# A minibinder for tRNA (Cmo5U34)-methyltransferase

A tyrosine at the end of a β-strand marks this site on bacterial tRNA (Cmo5U34)-methyltransferase, offering a binder both backbone hydrogen bonding and an aromatic surface. All structures and binding effects here are computed, not measured.

Target sequence: MNQVAQSKFPELEFITSSVEEARLEPSDLIISYYFLQFILPDKRIKILSKIYESLVEGGAFILFEKEIMTDPKVNKLIVSNYIKFKQEHGFSPEEILSKQLSLEGVMINHTHAENKEILKSTGFHHVETIMRYGEFNGYICFK

Starting 65-residue minibinder: MSAPTIRIEGIELPSGRLIIADASEYFDPPKFEAREEDGVLHVSIESPDPDFLPRRIDLVIRVRR

Here is the predicted structure of the unmutated complex.
């Protein structure tokens, strides 16, 4: 997938859904880019533990995830406004609907509080939010 | 709704090994680019999928080797 970047930077490694089974070499930085939300929640804890163990002392984990809001009314508002945003930026209703249907039963999202709790319980001492744009969230965590 | 790029600077790490995990088996994978200049690693993550905002994330990492 990112073979060109890998060949220019051999210390850069790309890993996909096989992370649970892979042996991770000690690493300074691990980035999860909207990846964990497609993994069943009980498997996420195991994967996060593997990530934590694979980091060197002082290493960092950066996580990007779509999140849901705790209040259902607020959540519907956030989601509906993002749909309007997509329409204003050239997406047809058919494209928007098709994408939402493709994610049904595949993408499982947690709240901001749930994700912070999971990260803290994994062992990270510092879990900080670095981005919040509606549903889209980013964290940095240090070992 | 125009936050096409988020830039994170000032990350300091003890060595240069980096692992990236993405959802390439499920949906359109992001484009990752990396370059290094004088012990500073620049990593860019760009989403081809409009369902993931921001469309671009830039990381500036100082690495000591």
């Amino acid at each position: 997938m990112n073979q060109v970047a890998q060949s220019k930077f051999p210390e850069l490694e790309f890993i996909t859904s096989s992370v649970e089974e892979a042996r991770l070499e000690p690493s300074d930085l691990i980035i999860s880019y909207y990846f964990l939300q497609f993994i069943l929640p009980d498997k996420r804890i195991k994967i996060l533990s593997k990530i934590y163990e694979s980091l060197v002392e002082g290493g960092a984990f950066i996580l990007f995830e779509k999140e849901i809001m705790t209040d259902p009314k607020v959540n519907k508002l956030i989601v509906s406004n993002y749909i309007k945003f997509k329409q204003e930026h050239g997406f047809s209703p058919e494209e928007i609907l098709s994408k939402q249907l493709s994610l049904e039963g595949v993408m499982i999202n947690h709240t901001h509080a749930e994700n912070k709790e999971i990260l803290k319980s994994t062992g990270f001492h510092h879990v900080e939010t670095i981005m919040r744009y509606g549903e889209f969230n980013g964290y940095i965590c240090f070992k | 709704m125009s936050a096409p790029t988020i830039r994170i600077e000032g990350i300091e790490l003890p060595s240069g090994r980096l692992i990236i995990a993405d959802a390439s088996e499920y949906f359109d994978p992001p484009k990752f680019e990396a370059r290094e200049e004088d012990g500073v690693l620049h990593v860019s993550i760009e989403s081809p999928d409009p369902d993931f905002l921001p469309r671009r994330i830039d990381l500036v990492i100082r690495v000591r080797r």

That tyrosine is target Y33. Each candidate edits the parent sequence, meaning the best design so far, and edit positions always refer to the binder.

## Candidate 1

The form with L to W at position 53 is predicted to perform on a par with the parent sequence. This loop residue keeps its contacts with target Y34, Y82 and F136, and the larger ring also reaches F85 and Y133, to no evident benefit. Like every neutral edit, it is set aside.

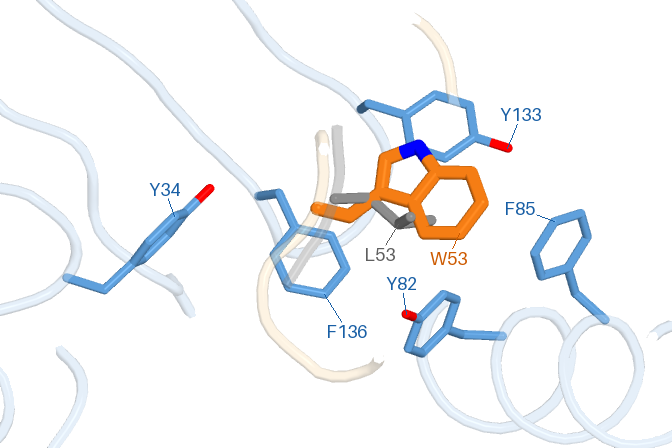
L to W at position 53, with the old side chain gray, the new one orange, and target Y34, Y82, F85, Y133 and F136 blue. Each close-up shows one of several predicted models, with close polar atoms joined by dashes; the discussion ignores those that don't recur across predictions.

## Candidate 2

S to V at position 24 keeps predicted affinity at baseline. The loop serine only grazes target M1 and T16. Valine rests against T16, but binder E25 loses its packing against target S17.

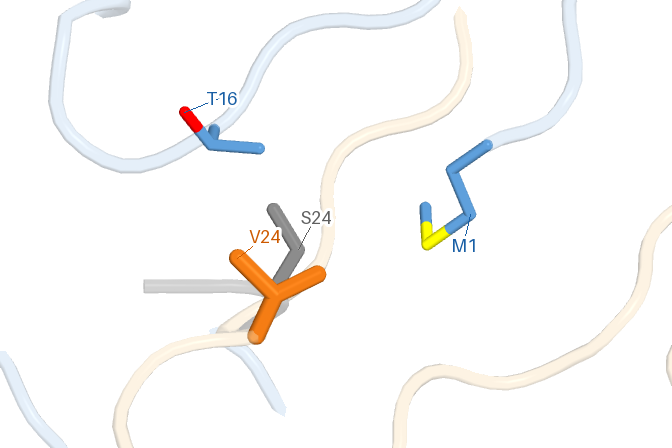
S to V at position 24, with target M1 and T16.

## Candidate 3

P to R at position 4 seems to help modelled binding. Proline, in the first strand, has no lasting target contact, whereas the long arginine reaches target F85. Binder I11 also meets target I140, and binder R17 adds hydrogen bonds to target P26 and D28, although other D28 contacts disappear. The benefit may therefore be partly indirect. The edit is carried forward.

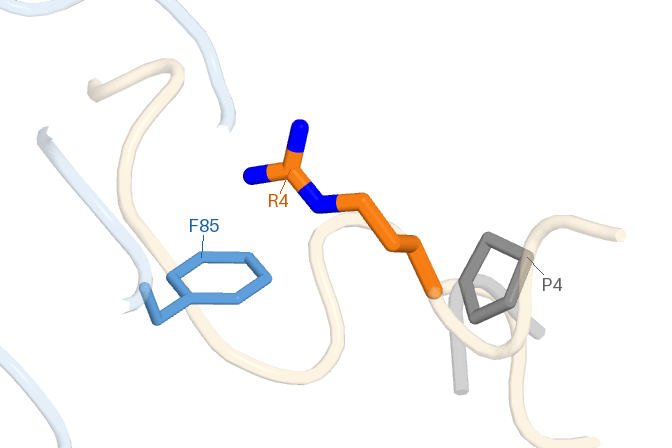
P to R at position 4, with target F85.

## Candidate 4

A to V at position 21 is predicted to be neutral for binding. This second-strand residue retains its backbone bonds to target I31 and Y33 and its packing against F35. Valine also reaches target V19, but alanine appears sufficient.

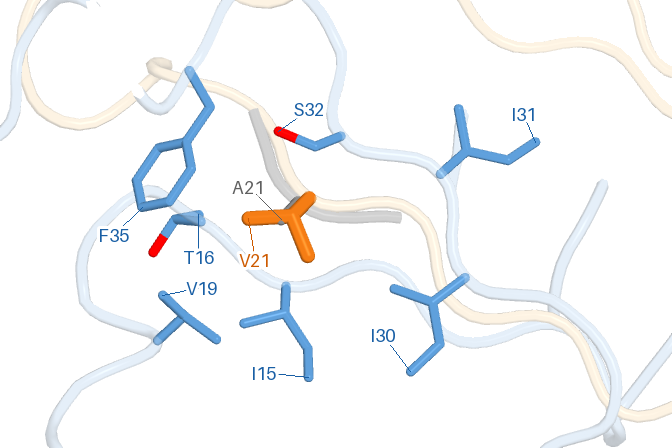
A to V at position 21, with target residues including V19, I31 and F35.

## Candidate 5

With F to R at position 27, the binder is expected to match the parent sequence. The loop phenylalanine lies against target F38 and L103. Arginine keeps only F38, perhaps using its hydrocarbon stem in place of the ring.

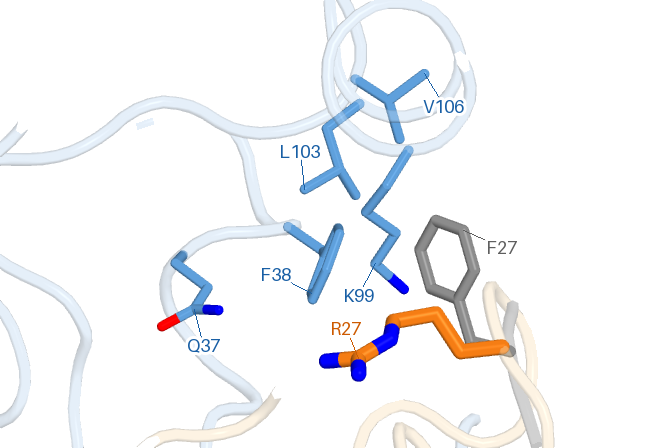
F to R at position 27, with target Q37, F38, K99, L103 and V106.

## Candidate 6

E to S at position 12 greatly raises predicted affinity. The loop glutamate has no stable target partner, and serine merely brushes target D28 and G58. The binder shifts, however: its I6 gains target F64 and I130, and its I8 moves from I130 to I140. Removing a negative charge near acidic D28 may ease repulsion, though the direct contacts do not explain so large a gain. This becomes the parent sequence.

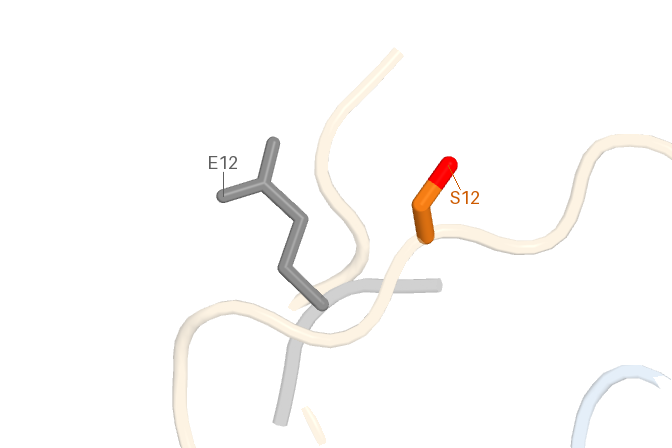
E to S at position 12, with the old binder laid onto the new pose and no target residue near enough to draw.

## Candidate 7

A to Y at position 34 with L to E at position 41 seems to hurt modelled binding badly. In the third strand, position 34 trades target L12 for F9. In the fourth, position 41 swaps a faint contact with target L29 for one with F9. Binder I8 and I11 lose target I140 and A60, respectively. Bulk or charge may disturb this nonpolar region, but neither edit is tested alone. Both are discarded.

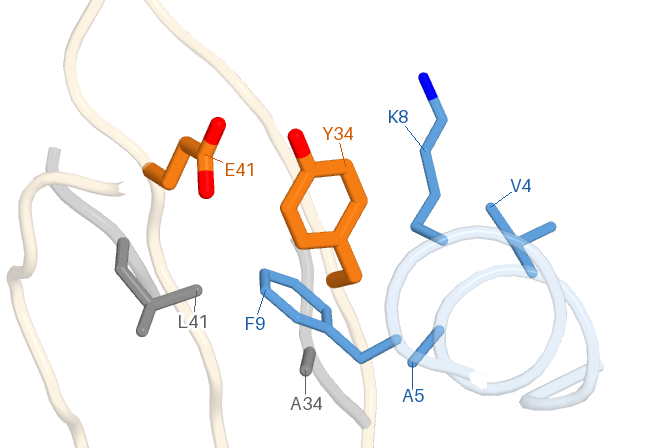
A to Y at position 34 and L to E at position 41, with the old binder overlaid on the new pose, beside target V4, A5, K8 and F9.

## Candidate 8

P to N at position 30 is predicted to be highly detrimental to binding. The loop proline sits against target Y33, while asparagine finds no lasting partner. Binder I6 and I8 also lose the contacts gained in candidate 6. Proline probably both stiffens the loop and gives the tyrosine a nonpolar face to lean on, and it stays.

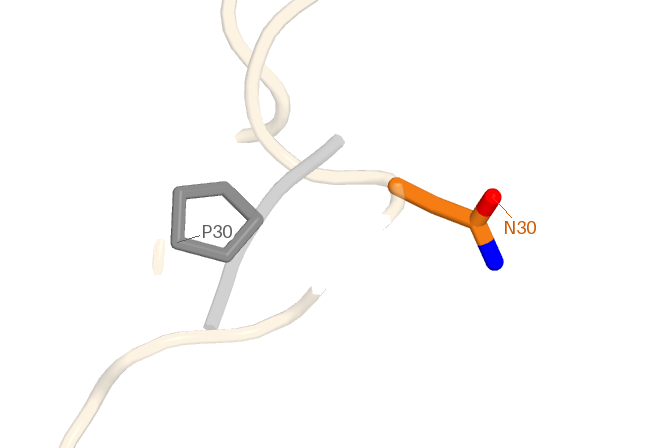
P to N at position 30, with the old binder laid onto the new pose and no target residue near enough to draw.

## Candidate 9

The form with K to L at position 31 is computed to bind about as well as the parent sequence. Neither side chain at this third-strand position engages the target consistently, which may explain the tolerance.

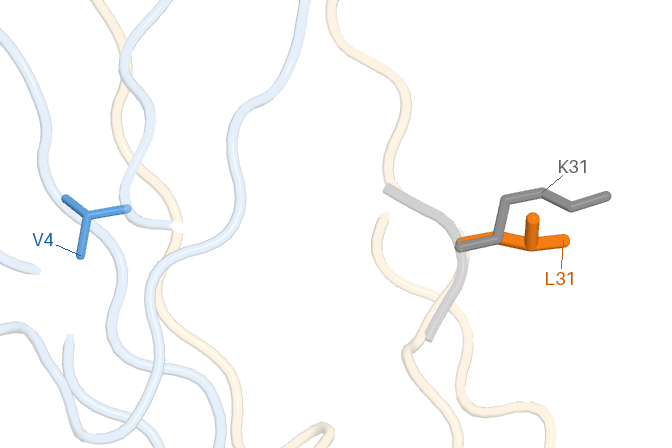
K to L at position 31, with target V4.

## Candidate 10

L to Y at position 18 lowers predicted affinity. The second-strand leucine nestles among target L12, L29 and I31. Tyrosine adds a backbone bond to target E11 but loses I31, suggesting that its larger, polar-tipped ring fits this aliphatic patch less well. Leucine stays.

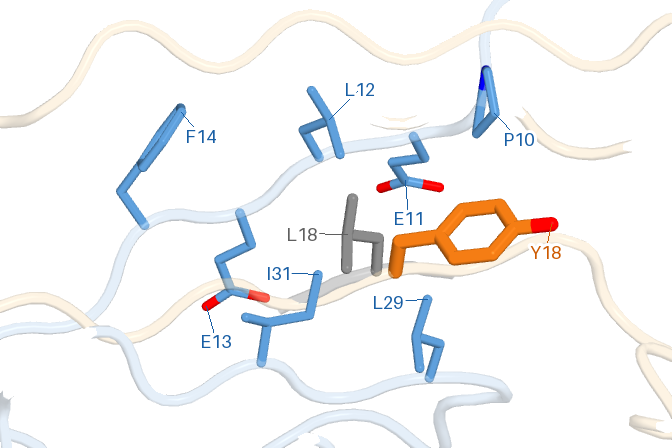
L to Y at position 18, with target residues including E11, L12, L29 and I31.

## Candidate 11

I to V at position 11 with P to R at position 14 seems to help modelled binding. Both lie in one loop. Valine keeps target A60 and adds F142. Where proline only skims target D28, arginine bonds to it through its backbone and lies against target V56. Replacing proline frees a backbone NH, a plausible donor to the aspartate, but the credit cannot be divided. Both edits enter the parent sequence.

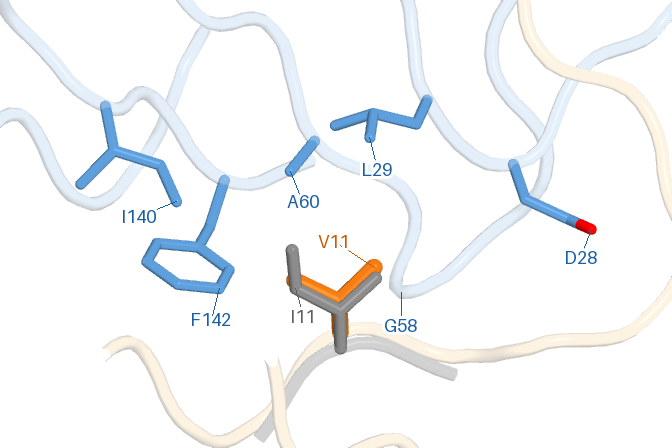
I to V at position 11, with target residues including A60, I140 and F142.

## Candidate 12

D to T at position 22 is predicted to be neutral for binding. This loop residue's backbone bond switches from target I15 to Q3. Both contacts use the main chain, so the charge appears dispensable.

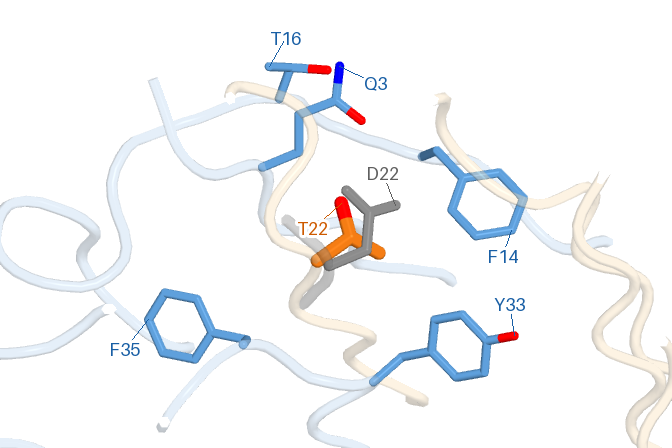
D to T at position 22, with target Q3, F14, T16, Y33 and F35.

## Candidate 13

With I to V at position 19 and A to V at position 21, predicted binding is level with the parent sequence. Shortening position 19 keeps target I30 but gives up I15, L24 and S27, and position 21 also loses I15. Backbone pairing with target L29, I31 and Y33 survives and may be what holds the strand.

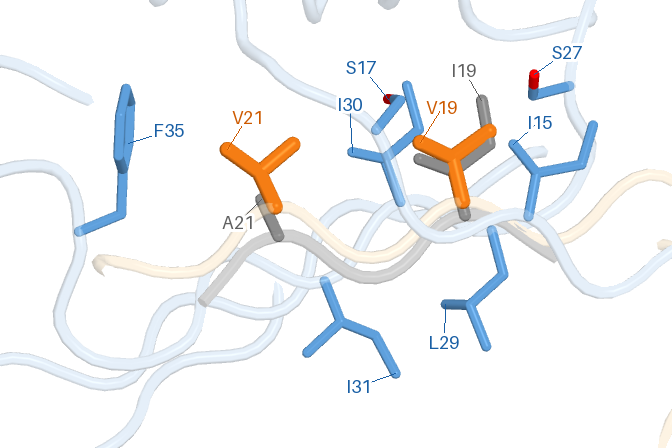
I to V at position 19 and A to V at position 21, with target residues including I15, I30 and F35.

## Candidate 14

S to P at position 24 leaves computed affinity at baseline. Serine's light touch on target T16 disappears, as do binder L18's contacts with target P10 and E11. As with valine earlier, this side chain seems to matter little.

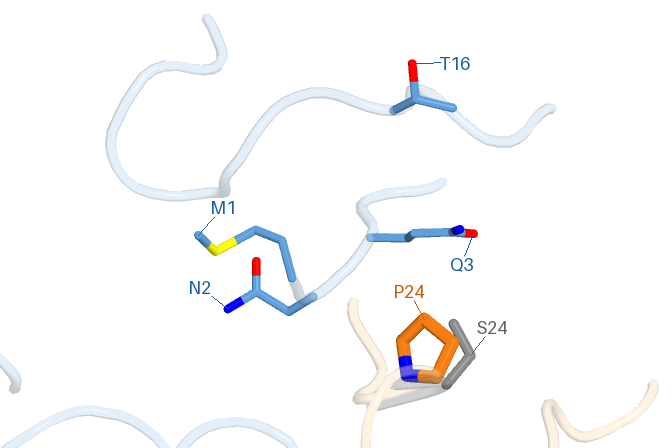
S to P at position 24, with target M1, N2, Q3 and T16.

## Candidate 15

Combining A to V at position 21 with S to P at position 24 seems to do nothing for modelled binding. Valine exchanges target I15 for V19 with its backbone bonds intact, and proline loses the faint T16 contact. Two separately neutral edits remain neutral together.

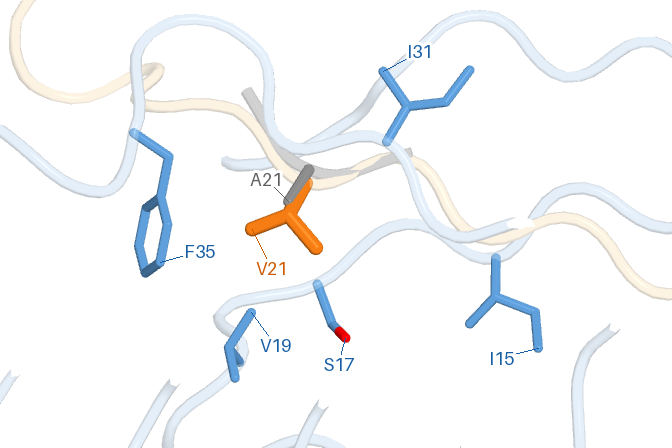
A to V at position 21, with target I15, S17, V19, I31 and F35.

## Candidate 16

L to R at position 13 is predicted to be neutral for binding. The loop leucine contacts target F9 and D28, while arginine scarcely reaches D28 despite their opposite charges. New salt bridges from binder D49 and D51 to target K99 may offset the lost packing.

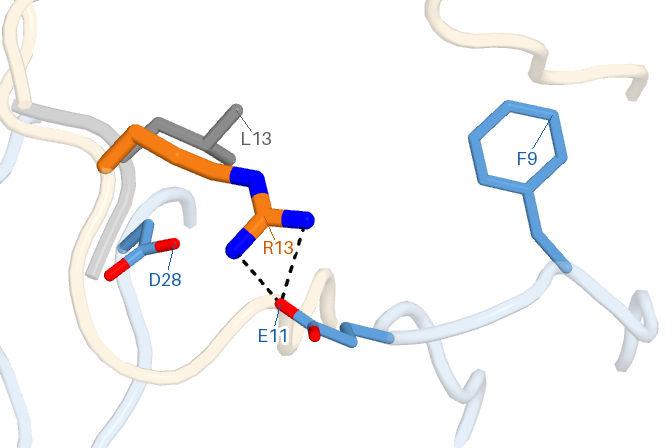
L to R at position 13, with target F9, E11 and D28.

## Candidate 17

The form with S to Q at position 15 is expected to perform much like the parent sequence. The loop serine's hydroxyl bonds to target P26 and D28. Glutamine gives up these bonds but keeps its backbone bond to D28 and leans on D28 and V56, apparently an even trade.

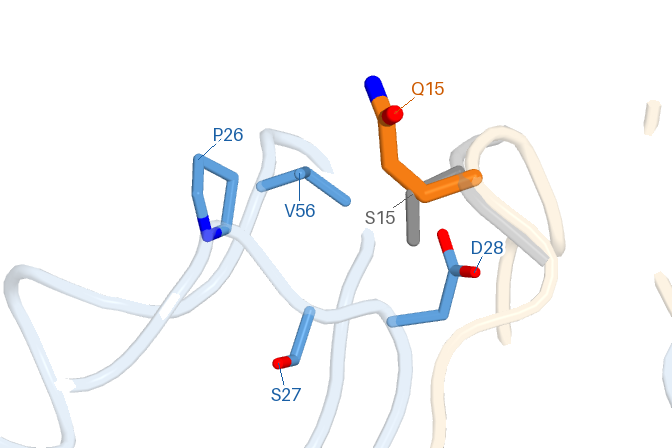
S to Q at position 15, with target P26, S27, D28 and V56.

## What this target wants

Candidate 11 is the overall best and is predicted to bind far better than the start. It carries P to R at position 4, I to V at position 11, E to S at position 12 and P to R at position 14.

Final sequence: MSARTIRIEGVSLRSGRLIIADASEYFDPPKFEAREEDGVLHVSIESPDPDFLPRRIDLVIRVRR

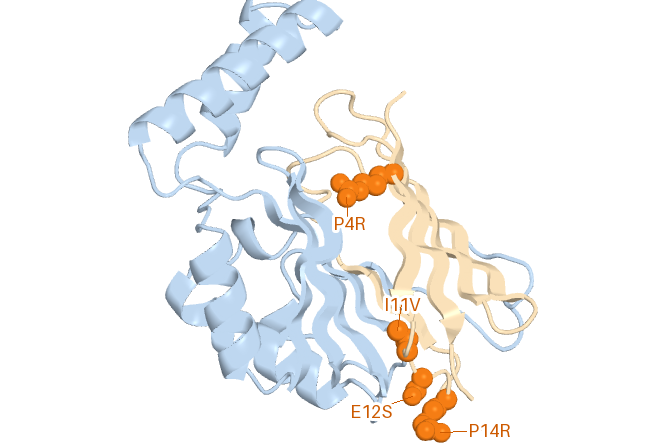
The final complex, with the target pale blue, the binder pale orange and side chains that differ from the start as orange spheres.

The predictions favor a binder whose residues 17 to 22 pair through their backbone with target segments E11 to I15 and D28 to Y33. Leucine suits position 18, while positions 19 and 21 accept valine. Around this core, binder P30 meets target Y33, and binder I6 and I8 cover target I130 and I140. Binder Y26 and F27 lie on target F38, and binder L53 sits in the target's aromatic cluster, where extra bulk brings no predicted gain.

They also favor arginine over proline at position 4 and, in the loop facing target D28, a small neutral serine at 12 with the pairing of V11 and R14. They argue against glutamate at 12, tyrosine at 18, asparagine at 30, and tyrosine at 34 combined with glutamate at 41.